Mutations in a nanobody directed at a four-helix bundle protein from Planctomycetota

Target sequence: MGGKDFEELEVYQVGRRFRRAIYALSRSLPEAERFVLAQQMRRAALSVTNNIAEGHGIYTFKQNIAYLHRSRGGVCELRGDLNACEDEGYASEEQLQPLRAMAVRLTKLIDGYIRYLRARMNDS

Starting nanobody, numbered sequentially like the target: QVQLQESGGGSVQAGGSLTLSCAASGYTGRILATGWFRQAPGKENEGVAAIHIRDGDTTYADSVKGRFTISRDNAKDTVYLRMNSLKPEDTAIYYCASLIFDRRTQASRTYWGQGTQVTVSS

In silico complex, binder last:
């Protein structure tokens, strides 16, 4: 499922959709959260896609995998932020469920891509 | 239990400098972001500066740009607000706030310090 430019990677395309949805949620947070939680959510979402893209441009499999771990960490942070939104009552379960589904899908795609890259390292 | 300890507040004359610090303890997860907020008498609480811990990216209110710098000590879990060219309008109680991921609840939550007074006399 890969092998071309980073924009054609399914992991990147799902990451991009996730980032857009996170940005939309972040704009709806109360003013008290705009400076910390909302900003952190946007930065983490941007980090998800940027690390996938940057890792793809790296020649070594090991460095690419390191960037993908950073993206995976960003997804994990965002899952915690979605839980914070639920606990504070900023969004309903109906609003959060699609974002959580995207986060789960994205984690699986990142993990699958890491496994693919590790297999390619072993071929060398 | 999570605690945020502010320090470095005090009184200075206009044009002076102060550095505030915010040390976090008692958390089980990871700090994701830390910000400084202030509340002057008779005014609303306003965001002053924030730092995203993973990448070091910073954000500032327009009223403090060029005068205040937020930073993090990589060796300590402490965030600083360096305040230069202080004005009487900067007089306020300053609060730090940290967004912390808690492993037990699997949720991020914002924790607040008790506040530290900054007084700038003309």

All structures and binding effects described here come from prediction rather than measurement.

The first mutant has isoleucine in place of Leu32, threonine in place of Arg54 and arginine in place of Ala107, which together appear detrimental to predicted binding. Originally, Leu32 in CDR1 rests against target Gln40, Arg54 in CDR2 bonds to target Ser47 and Glu77, and Ala107 in CDR3 touches target Asn83. The mutant cannot be placed reliably, and no single mutation can be blamed. The starting design remains the template.

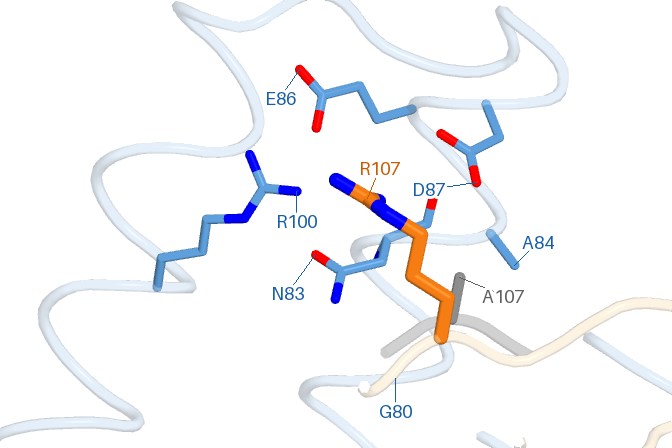
Arginine in place of Ala107, overlaid on the template's pose near target Asn83 and Asp87, with the old side chain gray, the new one orange and target residues blue. Dashes in these pictures mark polar contacts in a single prediction; the text follows the consensus of the predictions, so the two can differ.

With leucine in place of Gln106 in CDR3, predicted binding is about the same. Either residue hydrogen-bonds to target Asn83 through its backbone, which may explain the tolerance. The template is unchanged.

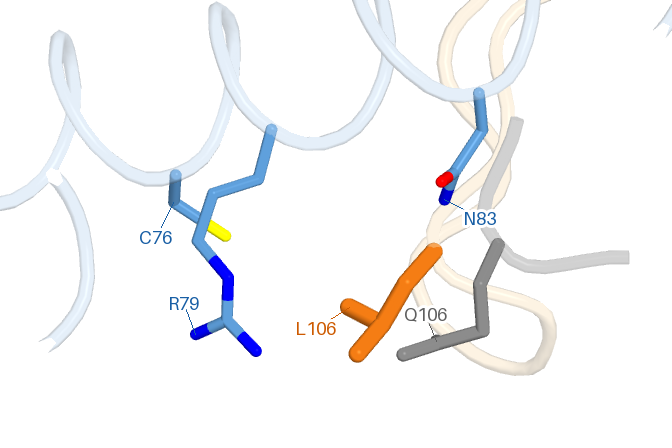
Leucine in place of Gln106, with target Cys76, Arg79 and Asn83.

If the binder receives tyrosine in place of His52 in CDR2, the complex is expected to form far more readily. Histidine lies against target Gln40 and Arg43. Tyrosine lies against target Gln39 and Arg43 and adds a hydrogen bond to the backbone of target Phe35, probably because its hydroxyl reaches farther. This mutant becomes the template.

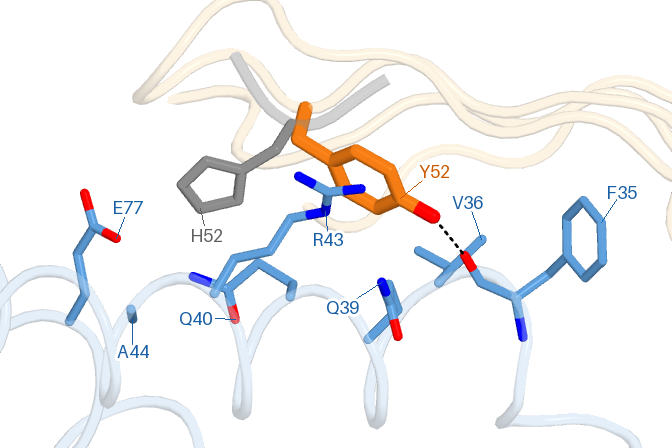
Tyrosine in place of His52, with target Phe35, Gln39, Gln40 and Arg43.

With lysine in place of Leu32, the modelled complex seems more loosely bound. Lysine keeps leucine's contacts with target Gln40 and Glu77, adding a hydrogen bond to the Glu77 backbone and a salt bridge to target Asp81. These gains do not explain the decline, and the mutation is set aside.

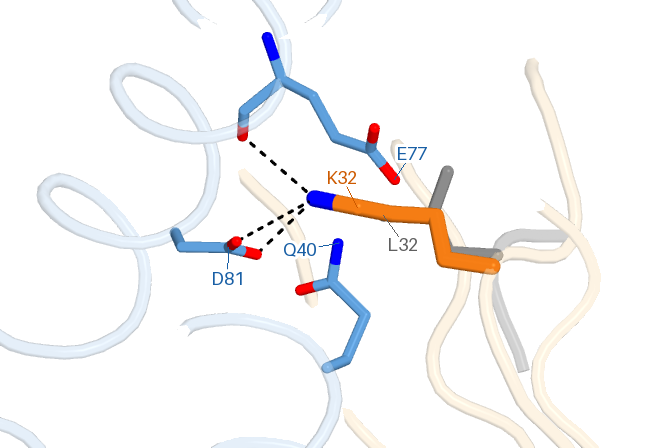
Lysine in place of Leu32, with target Gln40, Glu77 and Asp81.

Given aspartate in place of Ser108 in CDR3, the binder is predicted to bind far worse. Serine hydrogen-bonds to target Asp81 and, backbone to backbone, to target Gly80. The mutant has no dependable pose, plausibly because its new carboxylate is repelled by Asp81. Serine stays.

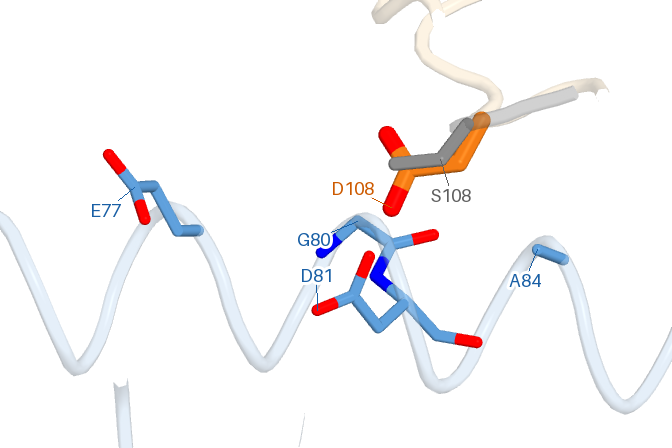
Aspartate in place of Ser108, overlaid on the template's pose near target Gly80 and Asp81.

Serine in place of Gly35 in CDR1, phenylalanine in place of Tyr52 and glutamate in place of Asp55 in CDR2 make the binder inferior to the template in predicted binding. Position 35 only grazes the target either way. Phenylalanine lacks the hydroxyl for bonding to target Phe35, while glutamate gives up aspartate's salt bridge to target Arg43 and approaches the like-charged target Glu77. Either change could be costly, and none is kept.

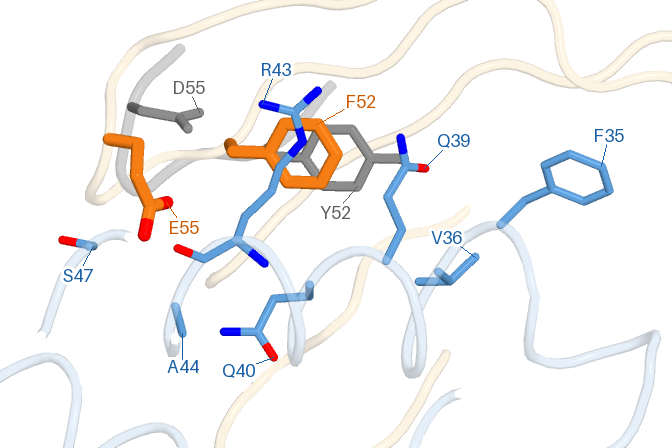
Phenylalanine in place of Tyr52 and glutamate in place of Asp55, with target Phe35, Arg43 and Ser47.

Lysine in place of Leu32, tyrosine in place of Thr59 in CDR2 and leucine in place of Gln106 together appear highly detrimental to predicted binding. Lysine forms salt bridges with target Glu77 and Asp81, tyrosine meets target Phe35 as threonine did, and position 106 keeps its backbone bond. Binder Phe101 leaves target Gly80, but the contacts hardly account for so large a decline. The template stands.

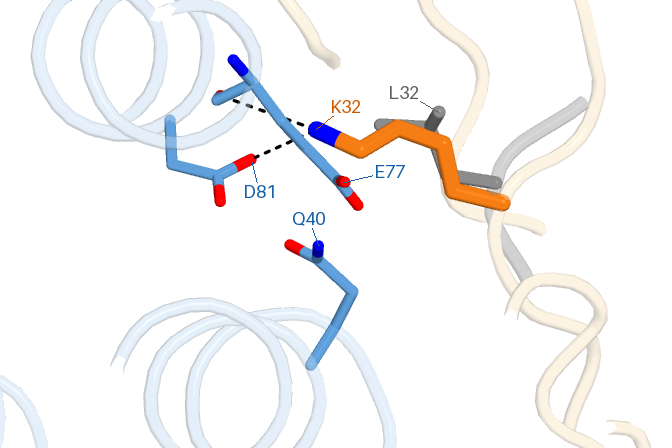
Lysine in place of Leu32, with target Gln40, Glu77 and Asp81.

Computed binding with leucine in place of Gln106 alone, now on the Tyr52 template, is essentially the same. The backbone bond to target Asn83 again persists, suggesting that this side chain matters little. Glutamine is retained.

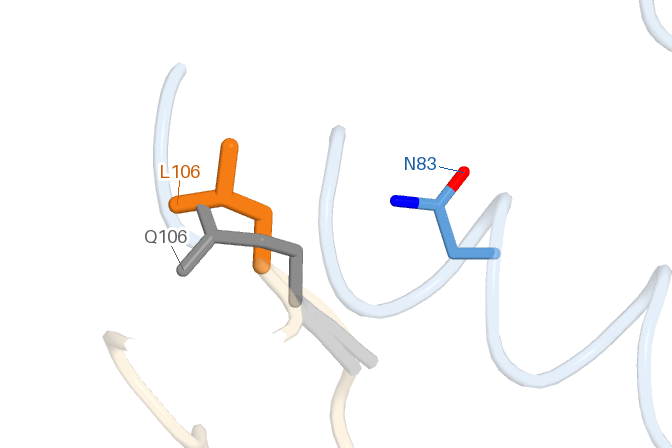
Leucine in place of Gln106, with target Asn83.

With asparagine in place of Leu32, glutamate in place of Arg54 and aspartate in place of Leu99 in CDR3, the complex is expected to form far less readily. No credible pose emerges. Glutamate would face target Glu77, arginine's former partner, with a like charge, and aspartate would put a charge where leucine nestles against target Val36, Leu37 and Gln40. Their shares cannot be separated, and all the mutations are dropped.

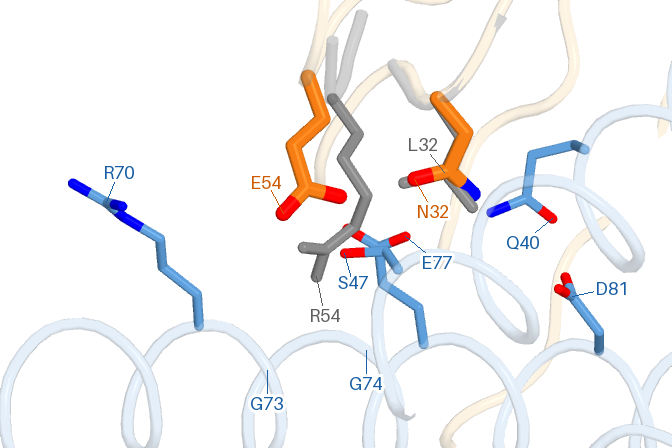
Glutamate in place of Arg54 and asparagine in place of Leu32, overlaid on the template's pose near target Gln40, Ser47 and Glu77.

With leucine in place of Arg30 in CDR1, the predicted complex seems less tightly bound. Arginine forms a salt bridge with target Glu77, whereas leucine makes no lasting contact. The lost charge pairing is the likely cause, and arginine stays.

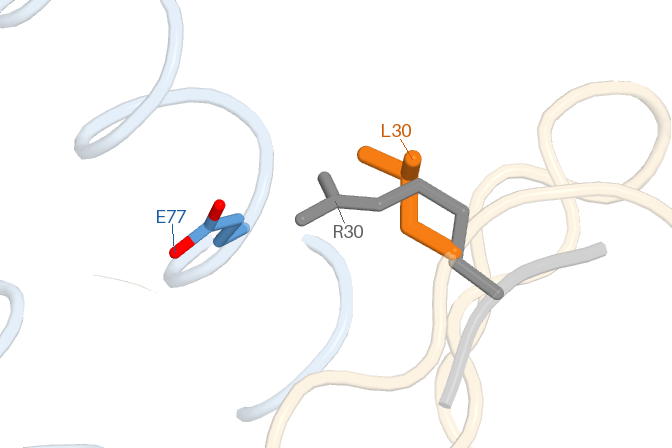
Leucine in place of Arg30, with target Glu77.

If given serine in place of Tyr52, the binder is expected to bind much worse. Its position on the target becomes uncertain. Serine has a hydroxyl but is presumably too short to reach the target Phe35 backbone or cover target Gln39 and Arg43. The template is unchanged.

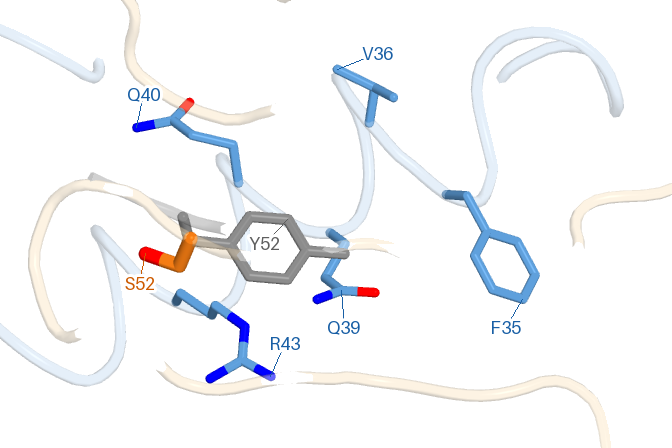
Serine in place of Tyr52, with target Phe35, Gln39 and Arg43.

Aspartate in place of Tyr52 leaves the binder far inferior to the template in computed binding. Again no reliable pose results. A negative charge near target Arg43 apparently cannot substitute for the ring and its hydrogen bond, so tyrosine remains.

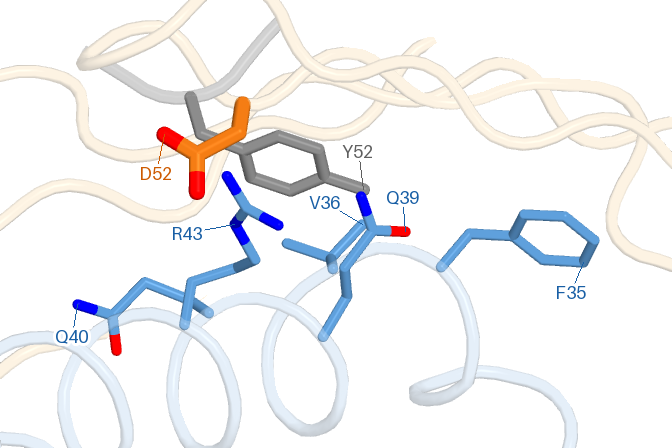
Aspartate in place of Tyr52, with target Phe35, Gln39 and Arg43.

Serine in place of Tyr52, threonine in place of Phe101 in CDR3 and lysine in place of Ser108 appear detrimental to modelled binding. The binder shifts: serine only brushes target Gln40 and Arg43, threonine loses phenylalanine's contact with target Gly80, and binder Arg30 and Leu32 disengage. Lysine forms salt bridges with target Glu77 and Asp81, which may be why the decline is milder than with Ser52 alone. The mutant is not adopted.

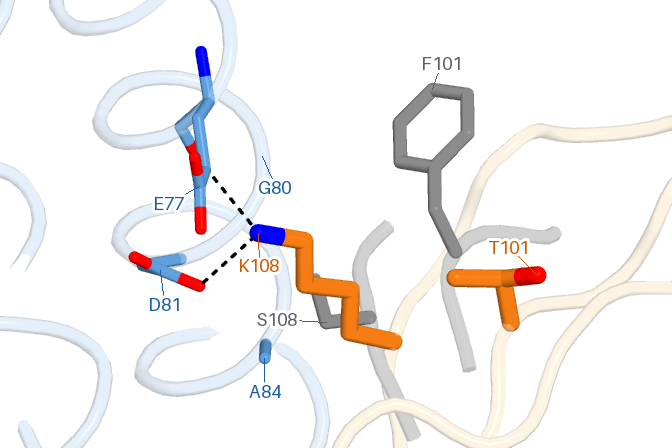
Lysine in place of Ser108 and threonine in place of Phe101, with target Glu77, Gly80 and Asp81.

Predicted binding with glutamine in place of Leu99 is far weaker. The mutant finds no convincing pose, suggesting that a polar amide is ill suited to the hydrophobic patch that leucine covers at target Val36 and Leu37. Leucine stays.

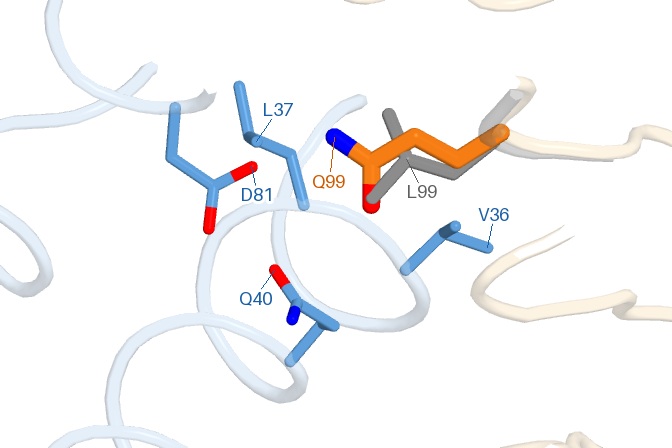
Glutamine in place of Leu99, overlaid on the template's pose near target Val36, Leu37 and Gln40.

If the binder takes lysine in place of Tyr52, leucine in place of Thr59 and asparagine in place of Leu99, the complex is predicted to form much less readily. It cannot be modelled with confidence. Lysine would bring a like charge toward target Arg43, and asparagine a polar group toward target Val36 and Leu37. The effect of Leu59 beside target Phe35 is unresolved, and the template stands.

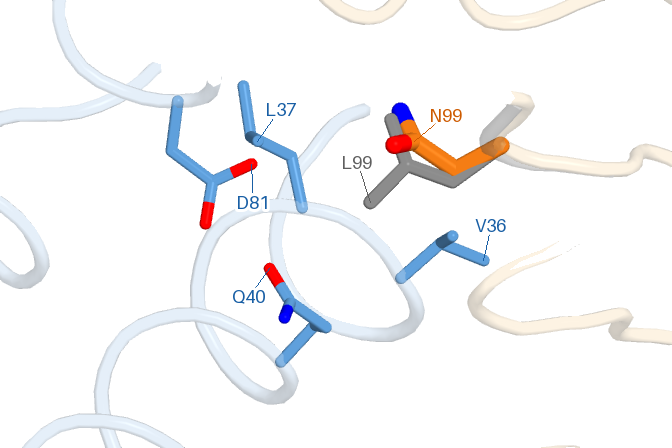
Asparagine in place of Leu99, overlaid on the template's pose near target Val36, Leu37 and Gln40.

With lysine in place of Leu32, phenylalanine in place of Asp57 in CDR2 and tyrosine in place of Thr59, the modelled complex seems more tightly bound. Lysine again bonds to target Glu77 and Asp81, and tyrosine rests on target Phe35. Phenylalanine gives up aspartate's salt bridge to target Arg43 but still lies against that residue, as aromatic rings often do with arginine. Binder Arg54 gains contact with target Ala44 and Gly74, though it and Ser108 lose hydrogen bonds to target Ser47 and Asp81, respectively. Lys32 and Tyr59 fared poorly alongside Leu106, so Phe57 may make the difference, but its introduction is never tested alone. All three mutations enter the template.

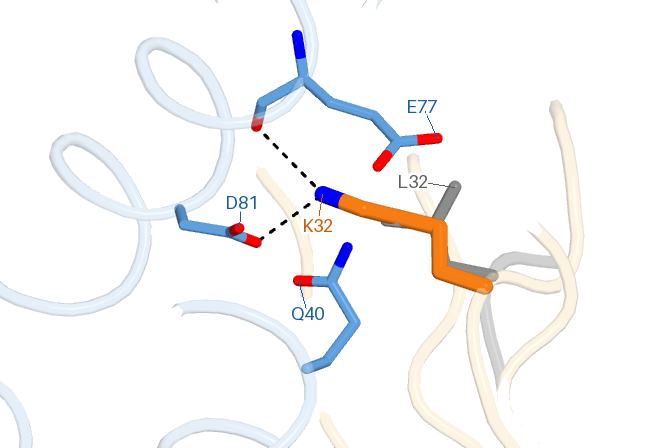
Lysine in place of Leu32, with target Gln40, Glu77 and Asp81.

Given alanine in place of Arg54, the binder is predicted to bind far worse. Arginine stretches across target Ala44, Ser47, Gly73 and Gly74, hydrogen-bonds to the backbone of target Arg70 and Gly73, and forms a salt bridge with target Glu77. Alanine touches only Ala44, so both length and charge probably matter. Arginine is kept.

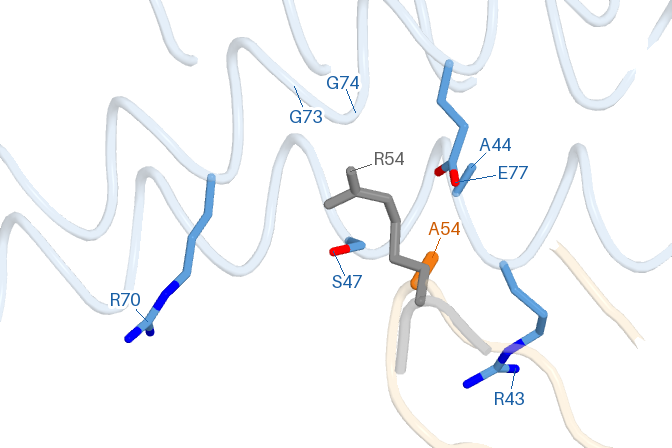
Alanine in place of Arg54, with target Ala44, Ser47, Gly73 and Glu77.

Arginine in place of Phe57 makes the binder greatly inferior to the template in expected binding. It still touches target Arg43, but the like charges presumably repel. Binder Arg30 also loses its salt bridge to target Glu77, and binder Arg54 parts from target Ala44 and Ser47. Phenylalanine stays.

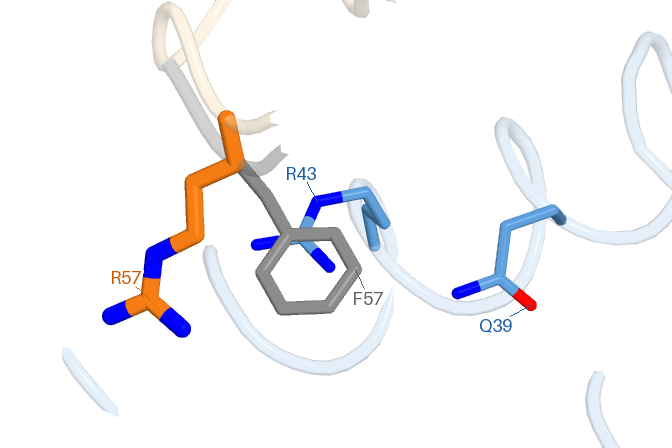
Arginine in place of Phe57, with target Gln39 and Arg43.

The best design overall carries Lys32, Tyr52, Phe57 and Tyr59. It has a confidently modelled interface and is predicted to bind far better than the starting nanobody.

Final sequence: QVQLQESGGGSVQAGGSLTLSCAASGYTGRIKATGWFRQAPGKENEGVAAIYIRDGFTYYADSVKGRFTISRDNAKDTVYLRMNSLKPEDTAIYYCASLIFDRRTQASRTYWGQGTQVTVSS

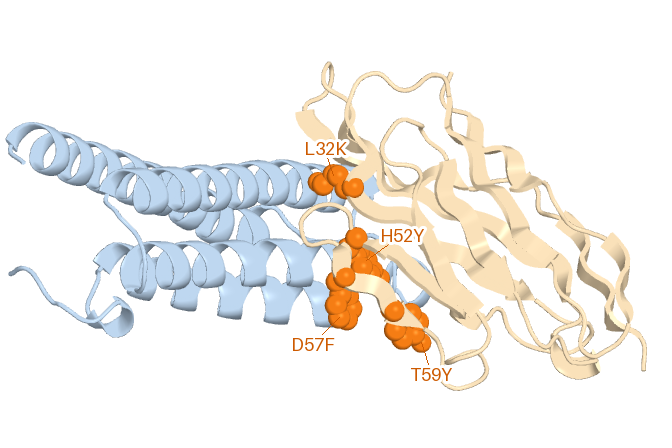
The final complex, with the target pale blue, the binder pale orange and side chains that differ from the start as orange spheres.

The predictions favor a binder with tyrosine at position 52, bonding to the target Phe35 backbone and covering target Gln39 and Arg43, and hydrophobic leucine at 99 against target Leu37. They favor arginines at 30 and especially 54, paired with target Glu77, and support keeping Asp55 beside target Arg43 and Ser108 beside target Gly80. Phe57 on target Arg43, Tyr59 on target Phe35 and Lys32 near target Asp81 are favored as a set, although Lys32 alone is not, while position 106 accepts glutamine or leucine. They disfavor short side chains at 52 and 54, polar ones at 99, positive charge at 57 and negative charge at 108.